A nanobody against an Archaeoglobus nucleotidyltransferase domain-containing protein

The surface covered by this nanobody consisted of one face of a helix, a nearby strand and a few flanking residues on a nucleotidyltransferase domain-containing protein from Archaeoglobus sp. All structures described here were modelled, and every gain or loss in binding was estimated by computation, with nothing measured.

Target sequence, possibly one domain of the full protein: MTTDVRAHTVDESEREKIVKKLTEVLRGKEEVIFAYLHGSFLTGNFRDVDVAVYLTESKDVSYELNLEVELKEILKLPVDVRILNSAPLSFRFNVIKNGLILFSRDERARSEFESKTISEYHDFAYFRKRYRREALGI

Starting nanobody: EVQLVESGGGVVQPGGSLRLSCVASRISISFTNMAWYRQTPGNQRDWLATIYVAGDTNYADSVKGRFTVSRDNAKNTVYLQMNSLRPEDTALYYCRDDFRDYWGQGTLVTVSS

Co-folded model of the target and the binder:
């Protein structure tokens, strides 16, 4: 449910409280192995709090929607939740590159996830660059 | 300019303790993950410990149970309490802002009898 589409601004103290509460809720969910905060909340004005979670096993969109509702009720802010396990490659890479890890239950699993995503992204970028050069003469 | 400045290094006997400090300037550490690394000559920097923005911590197996990372956001400072020190802990110790990728210049710890 989207209740406020305008940009929000919070001071450093409020931001810290939001992150601590978000982390507390997510840490209480045994299926969440690690989680990232990403998007504009990290850098300034934001429309929602963007969260990416890696789960013990992939779940469907209903998990994301249910967690968004729960977090919105707790934080009193719009929240967007994405499951990383099956997310598109470019999204996963963006979260790793630009996101803030909130916590991790298993650093080995997180390291493997990041390494795999980075490797896949570099292979994709190499193929795309070669295609542009060969097909378009760039 | 952003600076991370480590201090508290020195010479200590095996089994001893030291507390390292990392003071940040020109950035607040309240909204970031802070970490400690160490480096011996000829080797890459080894991750030791991370303290996340909300206070959770993780440790490398080599230091778990002996080292404790903590932060004092009001002083813009991160600490590494090192107990039961061993000769193999001899290294240059760095703090890092893991989110923004800022590094300190390091503080030397020597563990020798």
């Amino acid at each position: 449910m989207t209740t406020d589409v305008r940009a929000h601004t919070v001071d450093e103290s409020e931001r810290e409280k939001i992150v601590k509460k978000l982390t507390e809720v997510l840490r209480g969910k045994e299926e969440v192995i690690f989680a990232y905060l990403h998007g504009s909340f990290l850098t300034g004005n934001f429309r929602d709090v963007d969260v990416a979670v890696y789960l013990t096993e992939s779940k469907d969109v209903s998990y994301e929607l249910n967690l968004e509702v729960e977090l919105k009720e707790i934080l009193k802010l719009p929240v967007d939740v994405r499951i990383l396990n099956s997310a598109p490659l470019s999204f996963r890479f963006n979260v790793i590159k630009n996101g803030l890890i909130l916590f991790s239950r298993d650093e080995r699993a997180r390291s493997e996830f990041e390494s795999k995503t980075i490797s896949e992204y570099h292979d994709f970028a190499y193929f795309r660059k070669r295609y542009r050069r060969e097909a378009l003469g760039i | 300019e952003v600076q991370l400045v480590e201090s508290g290094g020195g010479v200590v006997q095996p089994g001893g303790s030291l507390r390292l400090s990392c003071v940040a300037s020109r950035i607040s550490i309240s909204f970031t993950n802070m970490a400690w690394y160490r480096q011996t000559p000829g080797n890459q920097r080894d991750w030791l410990a991370t303290i996340y923005v909300a206070g959770d911590t993780n440790y490398a197996d080599s230091v778990k149970g002996r080292f404790t990372v903590s932060r004092d956001n009001a002083k813009n400072t991160v600490y590494l309490q090192m107990n039961s020190l061993r000769p193999e802990d001899t290294a240059l110790y760095y703090c890092r802002d893991d989110f923004r990728d800022y590094w300190g210049q390091g503080t030397l710890v020597t563990v020798s009898s």

Residues are numbered sequentially along each chain, without an antibody numbering scheme. On the target, the helix presented R15, E16, V19, K20, T23 and R27, and the strand ran from L100 to S104, with L42 and E107 close by. In the starting design, the nanobody's CDR1 and CDR2 loops reached both helix and strand, while CDR3 lay near L42 and the beginning of the strand. Each mutant was made from the best design so far and compared with it.

1. S30->H/T32->L was predicted to bind far more weakly than the starting design. Both positions are in CDR1, where S30 had only grazed the target's E12 and E16, and T32 the target's L100. The mutant could not be placed on the target with confidence, so its contacts were unknown. Both replacements are bulkier and may have crowded the interface or reshaped the loop, but their effects could not be separated.

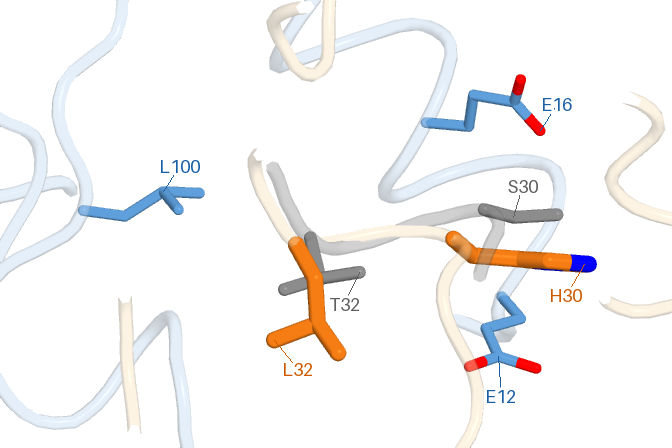
S30->H/T32->L near the target's E12, E16 and L100, with old side chains in gray, new ones in orange and target residues in blue. Here and below, any dashes link polar atoms that lie close in one sampled model; the text follows the consensus of the predictions, so the two can differ.

2. With S30->R/A54->N/D56->G/R100->N, computed binding went down sharply. In CDR2, A54 had rested against the target's K20 and T23, and D56 had formed a salt bridge with its R27. The nanobody's S30 was peripheral, and its R100, in CDR3, had no consistent partner. No reliable complex emerged. Glycine cannot form the salt bridge and makes a loop more flexible, which may have contributed, but any of the four mutations could have been responsible.

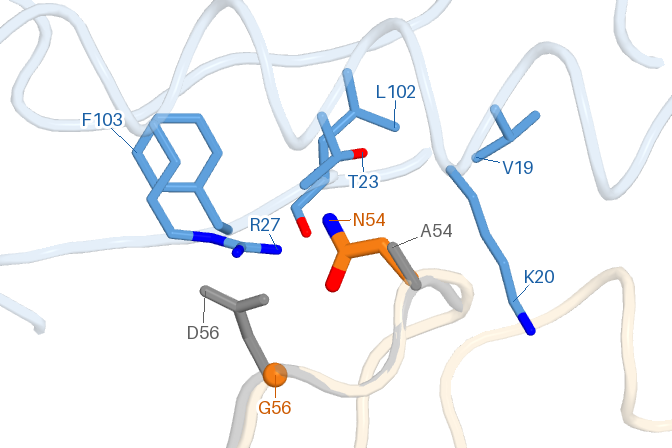
A54->N/D56->G overlaid on the earlier design's pose, with the target's K20, T23 and R27 among the residues drawn.

3. T32->I/A54->W gave a large predicted loss. The small methyl group of A54 had sat against K20 and T23 on the target helix, a spot where tryptophan might not have had room. Isoleucine also enlarged CDR1 position 32, which had only brushed the target's L100. The binding mode was too uncertain to show whether either change caused a clash.

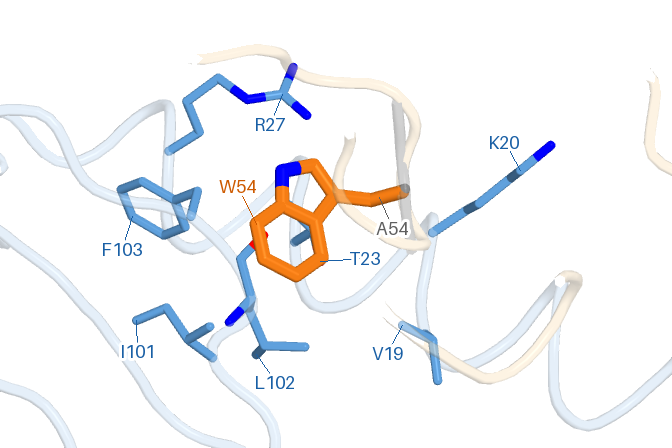
A54->W overlaid on the earlier design's pose, near the target's V19, K20, T23 and R27.

4. S28->E/T32->W was expected to hurt binding badly and yielded no dependable model of the complex. In CDR1, S28 had been in slight contact with the target's E12, so a glutamate there may have brought like charges together. Tryptophan was also far larger than the threonine it replaced beside the target's L100. Each mutant that enlarged position 32 had fared poorly, although each carried a second mutation.

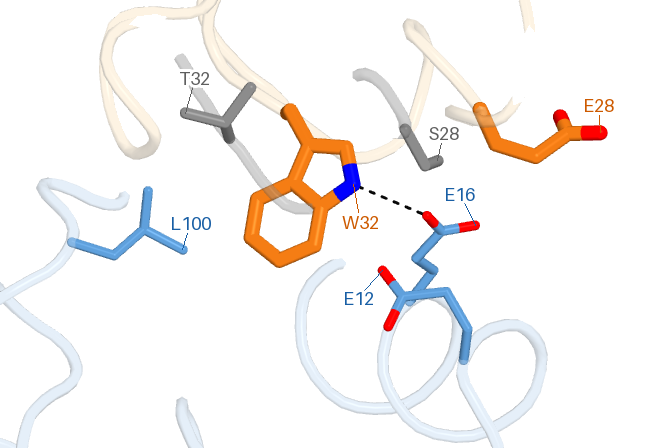
S28->E/T32->W with the target's E12, E16 and L100.

5. F31->I/V53->L was predicted to weaken binding greatly. The ring of F31 in CDR1 had nestled among the target's R15, V19, L37, F41, L42 and L100, and V53 in CDR2 had lain next to it against V19 and L100. The mutant's position on the target was unresolved. Both replacements were still hydrophobic, which suggested that side-chain shape also mattered in this mostly nonpolar patch.

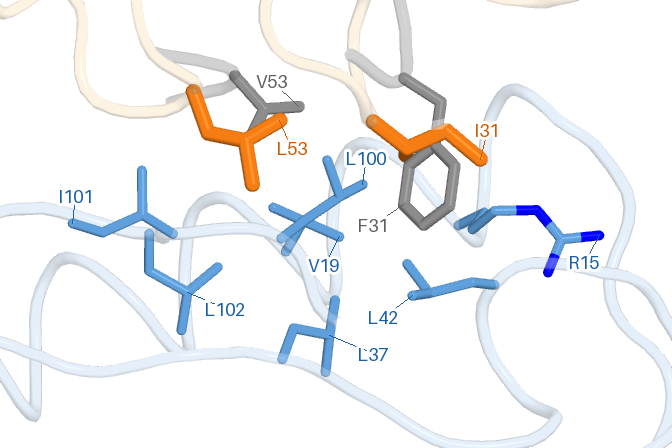
F31->I/V53->L among the target's R15, V19, L37, L42 and L100.

6. D56->E lowered computed binding. Like the aspartate, the glutamate lay against the target's R27 and formed a salt bridge with it, while elsewhere the nanobody's F31 lost touch with the target's L37. The local contacts did not explain the result. The longer side chain may have shifted the nanobody a little, and keeping the charge pair was evidently not enough.

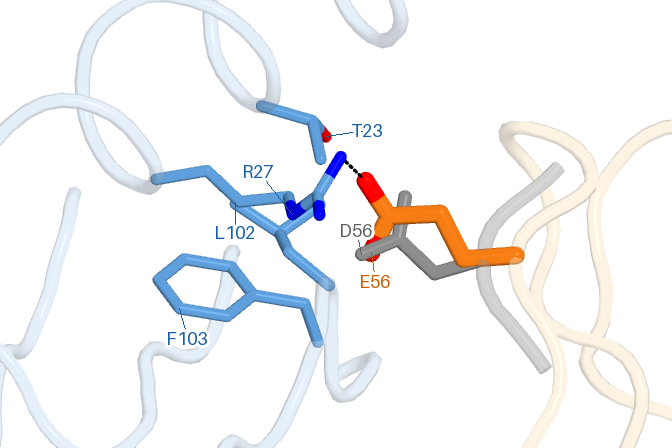
D56->E beside the target's T23, R27, L102 and F103.

7. For F31->L/Y52->V/A54->H/D56->E, the predicted loss was large, and no convincing complex was found. The mutant gave up the F31 ring in the hydrophobic patch and the CDR2 residue Y52, which had covered the target's I101, L102 and F103 and hydrogen-bonded to its E107. Valine has neither that reach nor a hydroxyl. The mutant also enlarged A54 against the helix and included D56->E, already unfavorable alone, so there were several plausible causes. The starting design remained the best design so far.

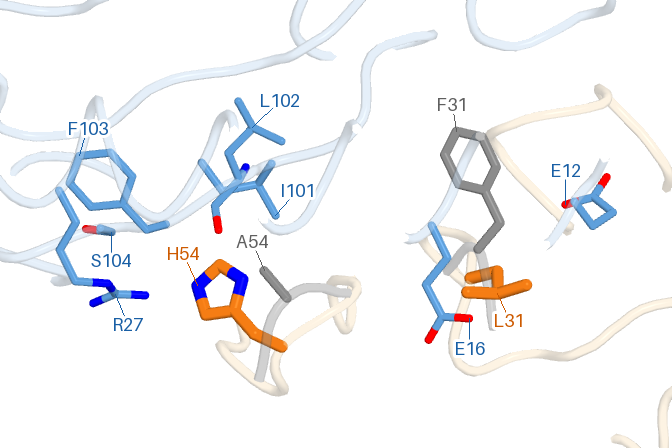
F31->L and A54->H, shown with target residues including E12, E16, R27 and I101 to S104.

8. F99->W was predicted to bind more tightly. In CDR3, F99 had lain against the target's L42, G99 and L100. Tryptophan kept the contacts with both leucines, lost the one with G99 and added a hydrogen bond to the backbone of the target's N98. Its ring combines a broad nonpolar face with a hydrogen-bond donor, which probably suited a hydrophobic spot bordered by exposed backbone. The gain came even though the nanobody's F31 drew away from the target's L37, and its D56 lay less closely against R27. This mutant became the best design so far.

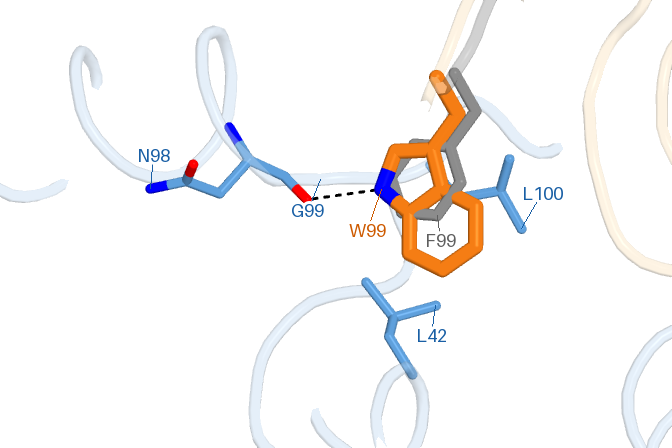
F99->W with the target's L42, N98, G99 and L100.

9. F31->Y was predicted to weaken binding. The tyrosine stayed against the target's R15 and V19 but left F41, L42 and L100, instead contacting E12 and E16 and hydrogen-bonding to E12. The nanobody's Y52 also lost its contact with the target's L102. The hydroxyl probably drew the ring toward the acidic side of the helix, and the new hydrogen bond did not appear to repay the cost of that move. F31 was kept.

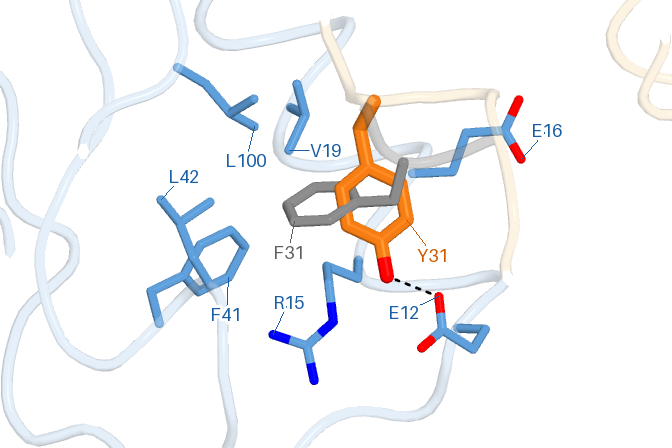
F31->Y with the target's E12, R15, E16, V19, F41, L42 and L100.

10. Computed binding fell steeply with Y52->W, and the nanobody no longer had a well-defined position on the target. Tyrosine had done two jobs, laying its ring across the target's I101 to F103 and reaching E107 with its hydroxyl. Tryptophan is wider and carries its hydrogen-bond donor in a different place, so it probably could not do both.

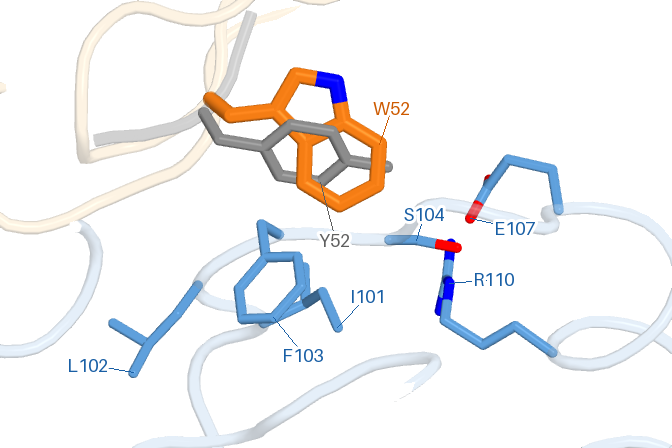
Y52->W by the target's I101 to S104, E107 and R110.

11. N58->L gave a predicted loss. This CDR2 asparagine had hydrogen-bonded to the target's E107 and to the backbone of its S104. Leucine, similar in size but nonpolar, still touched E107 and made neither bond, which was the likely cause. Elsewhere, the nanobody's S30 gained a hydrogen bond to the target's E12, and its N33 lost a contact with L100. N58 was retained.

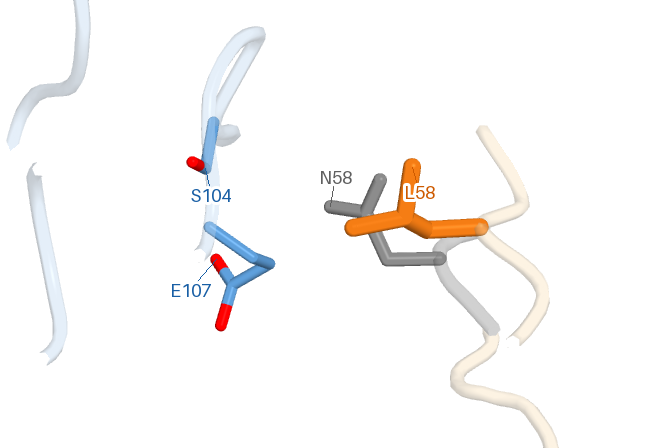
N58->L next to the target's S104 and E107.

12. F31->M/W99->Y was expected to help binding. Methionine lay along the target's R15, E16 and V19, without the phenylalanine's contacts to F41, L42 and L100. Tyrosine at position 99 kept the contacts with L42 and L100 and the hydrogen bond to the N98 backbone, and it also touched G99. Elsewhere, the nanobody's S30 and framework residue N73 gained hydrogen bonds to the target's E12 and E16, respectively, and D56 settled back against R27, while N33 lost its contact with L100. M31 touched much the same residues as Y31 had, so leaving the hydrophobic patch could not by itself explain the earlier loss. A flexible chain may have fitted the helix better than a rigid ring, but neither mutation was tested alone. Both were carried forward in the new best design so far.

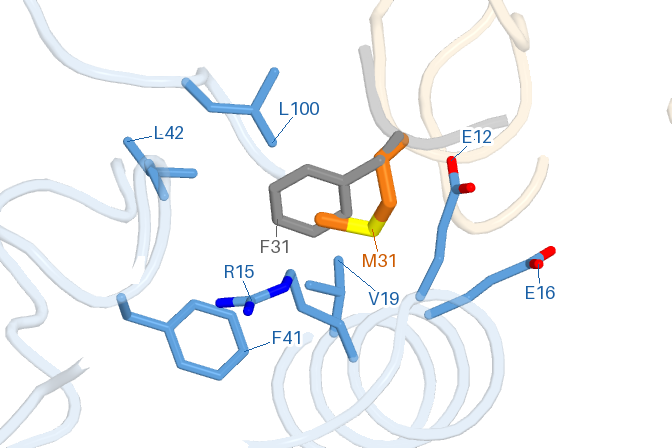
F31->M with the target's E12, R15, E16, V19, F41, L42 and L100.

13. V53->M was predicted to bind more weakly. The CDR2 valine had rested on the target's V19. Methionine touched V19 and reached on to E16, but the nanobody's M31 lost its own contact with V19. The two long side chains probably competed for the same stretch of helix, and the compact valine was kept.

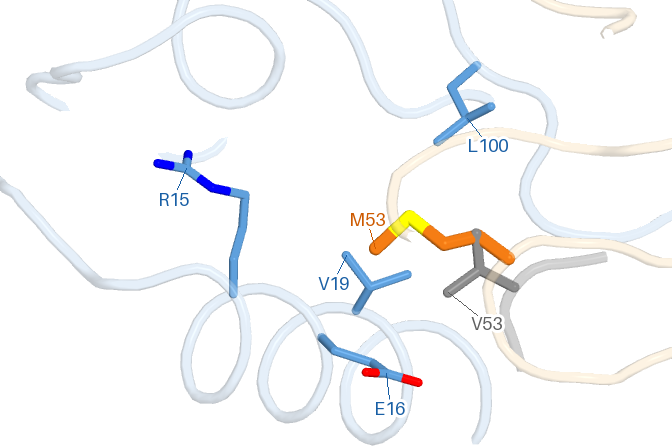
V53->M near the target's R15, E16, V19 and L100.

14. With S28->R/S30->N/D56->Y/Y99->W, computed binding went up. In CDR1, S28 and S30 had both hydrogen-bonded to the target's E12. R28 found no lasting partner, whereas N30 lay against the target's E16 and hydrogen-bonded to it, and the nanobody's N73 lost its bond to that residue. At position 56, tyrosine gave up the salt bridge with the target's R27 and a contact with F103, and lay against T23 and R27. An aromatic ring can pair well with an arginine side chain, which may have made up for the missing charge. W99 kept the target's L42, L100 and N98 backbone as partners but no longer touched G99. The gain could not be assigned to any one mutation, and all four were carried forward.

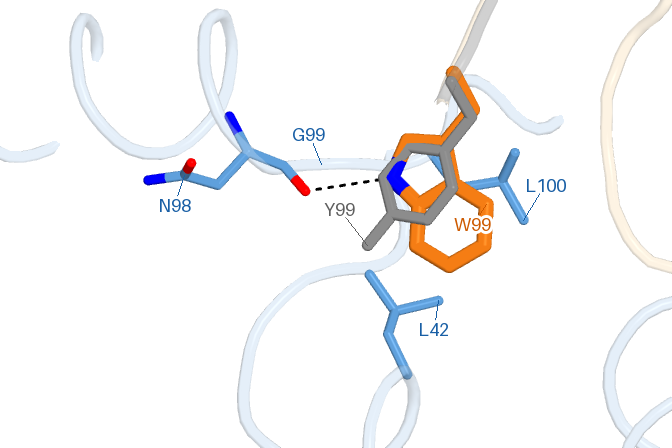
Y99->W with the target's L42, N98, G99 and L100.

15. Y52->R was predicted to weaken binding severely, leaving no trustworthy model of the complex. Arginine could in principle have paired with the target's E107, but it lacks the ring that had covered I101, L102 and F103. Together with the result for tryptophan, this suggested that the site needed tyrosine's particular combination of ring and hydroxyl. Y52 stayed.

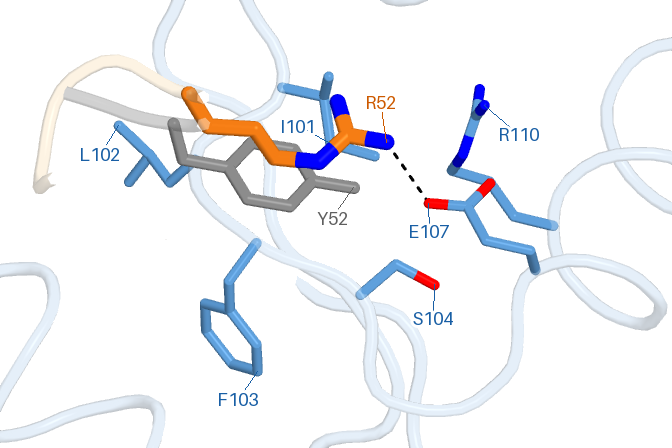
Y52->R by the target's I101 to S104, E107 and R110.

The best design overall was mutant 14, which differed from the start by S28->R/S30->N/F31->M/D56->Y/F99->W. It was predicted to bind far more tightly than the starting nanobody, and its interface was modelled with confidence.

Final nanobody: EVQLVESGGGVVQPGGSLRLSCVASRIRINMTNMAWYRQTPGNQRDWLATIYVAGYTNYADSVKGRFTVSRDNAKNTVYLQMNSLRPEDTALYYCRDDWRDYWGQGTLVTVSS

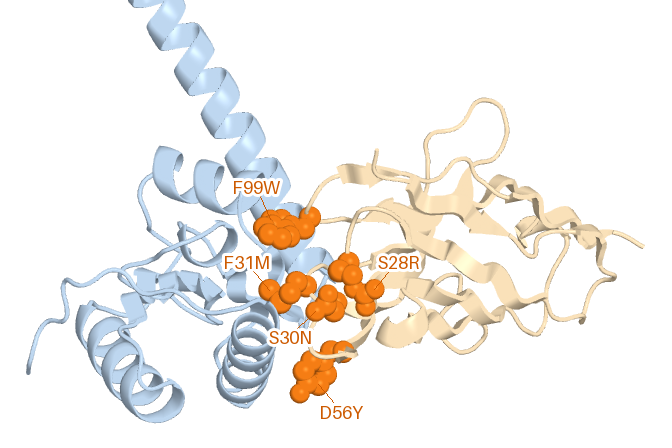
The final complex, with the target in pale blue, the nanobody in pale orange and the side chains that differ from the start as orange spheres.

Along the target's strand, the predictions favored keeping the nanobody's original residues: Y52 across I101 to F103 and bonded to E107, and a polar N58 bonded to E107 and the S104 backbone. N33, which hydrogen-bonded to the I101 backbone, was never varied. Beside the target's L42 and L100, they favored an aromatic residue at nanobody position 99 that could also donate a hydrogen bond to the N98 backbone. Tryptophan there was the only single mutation to give a predicted gain.

Along the target's helix, the favored design placed a flexible M31 against R15, E16 and V19, a compact V53 on V19 and a small A54 against K20 and T23. It also had N30 bonded to E16 and Y56 against T23 and R27, so a salt bridge to R27 was not essential. The support for N30, M31 and Y56 came only from combined mutations.

The predictions argued against tryptophan or arginine at nanobody position 52, leucine at 58, tyrosine at 31, methionine at 53 and glutamate at 56. Larger side chains at positions 32 and 54 also looked risky, although they were only tried alongside other mutations.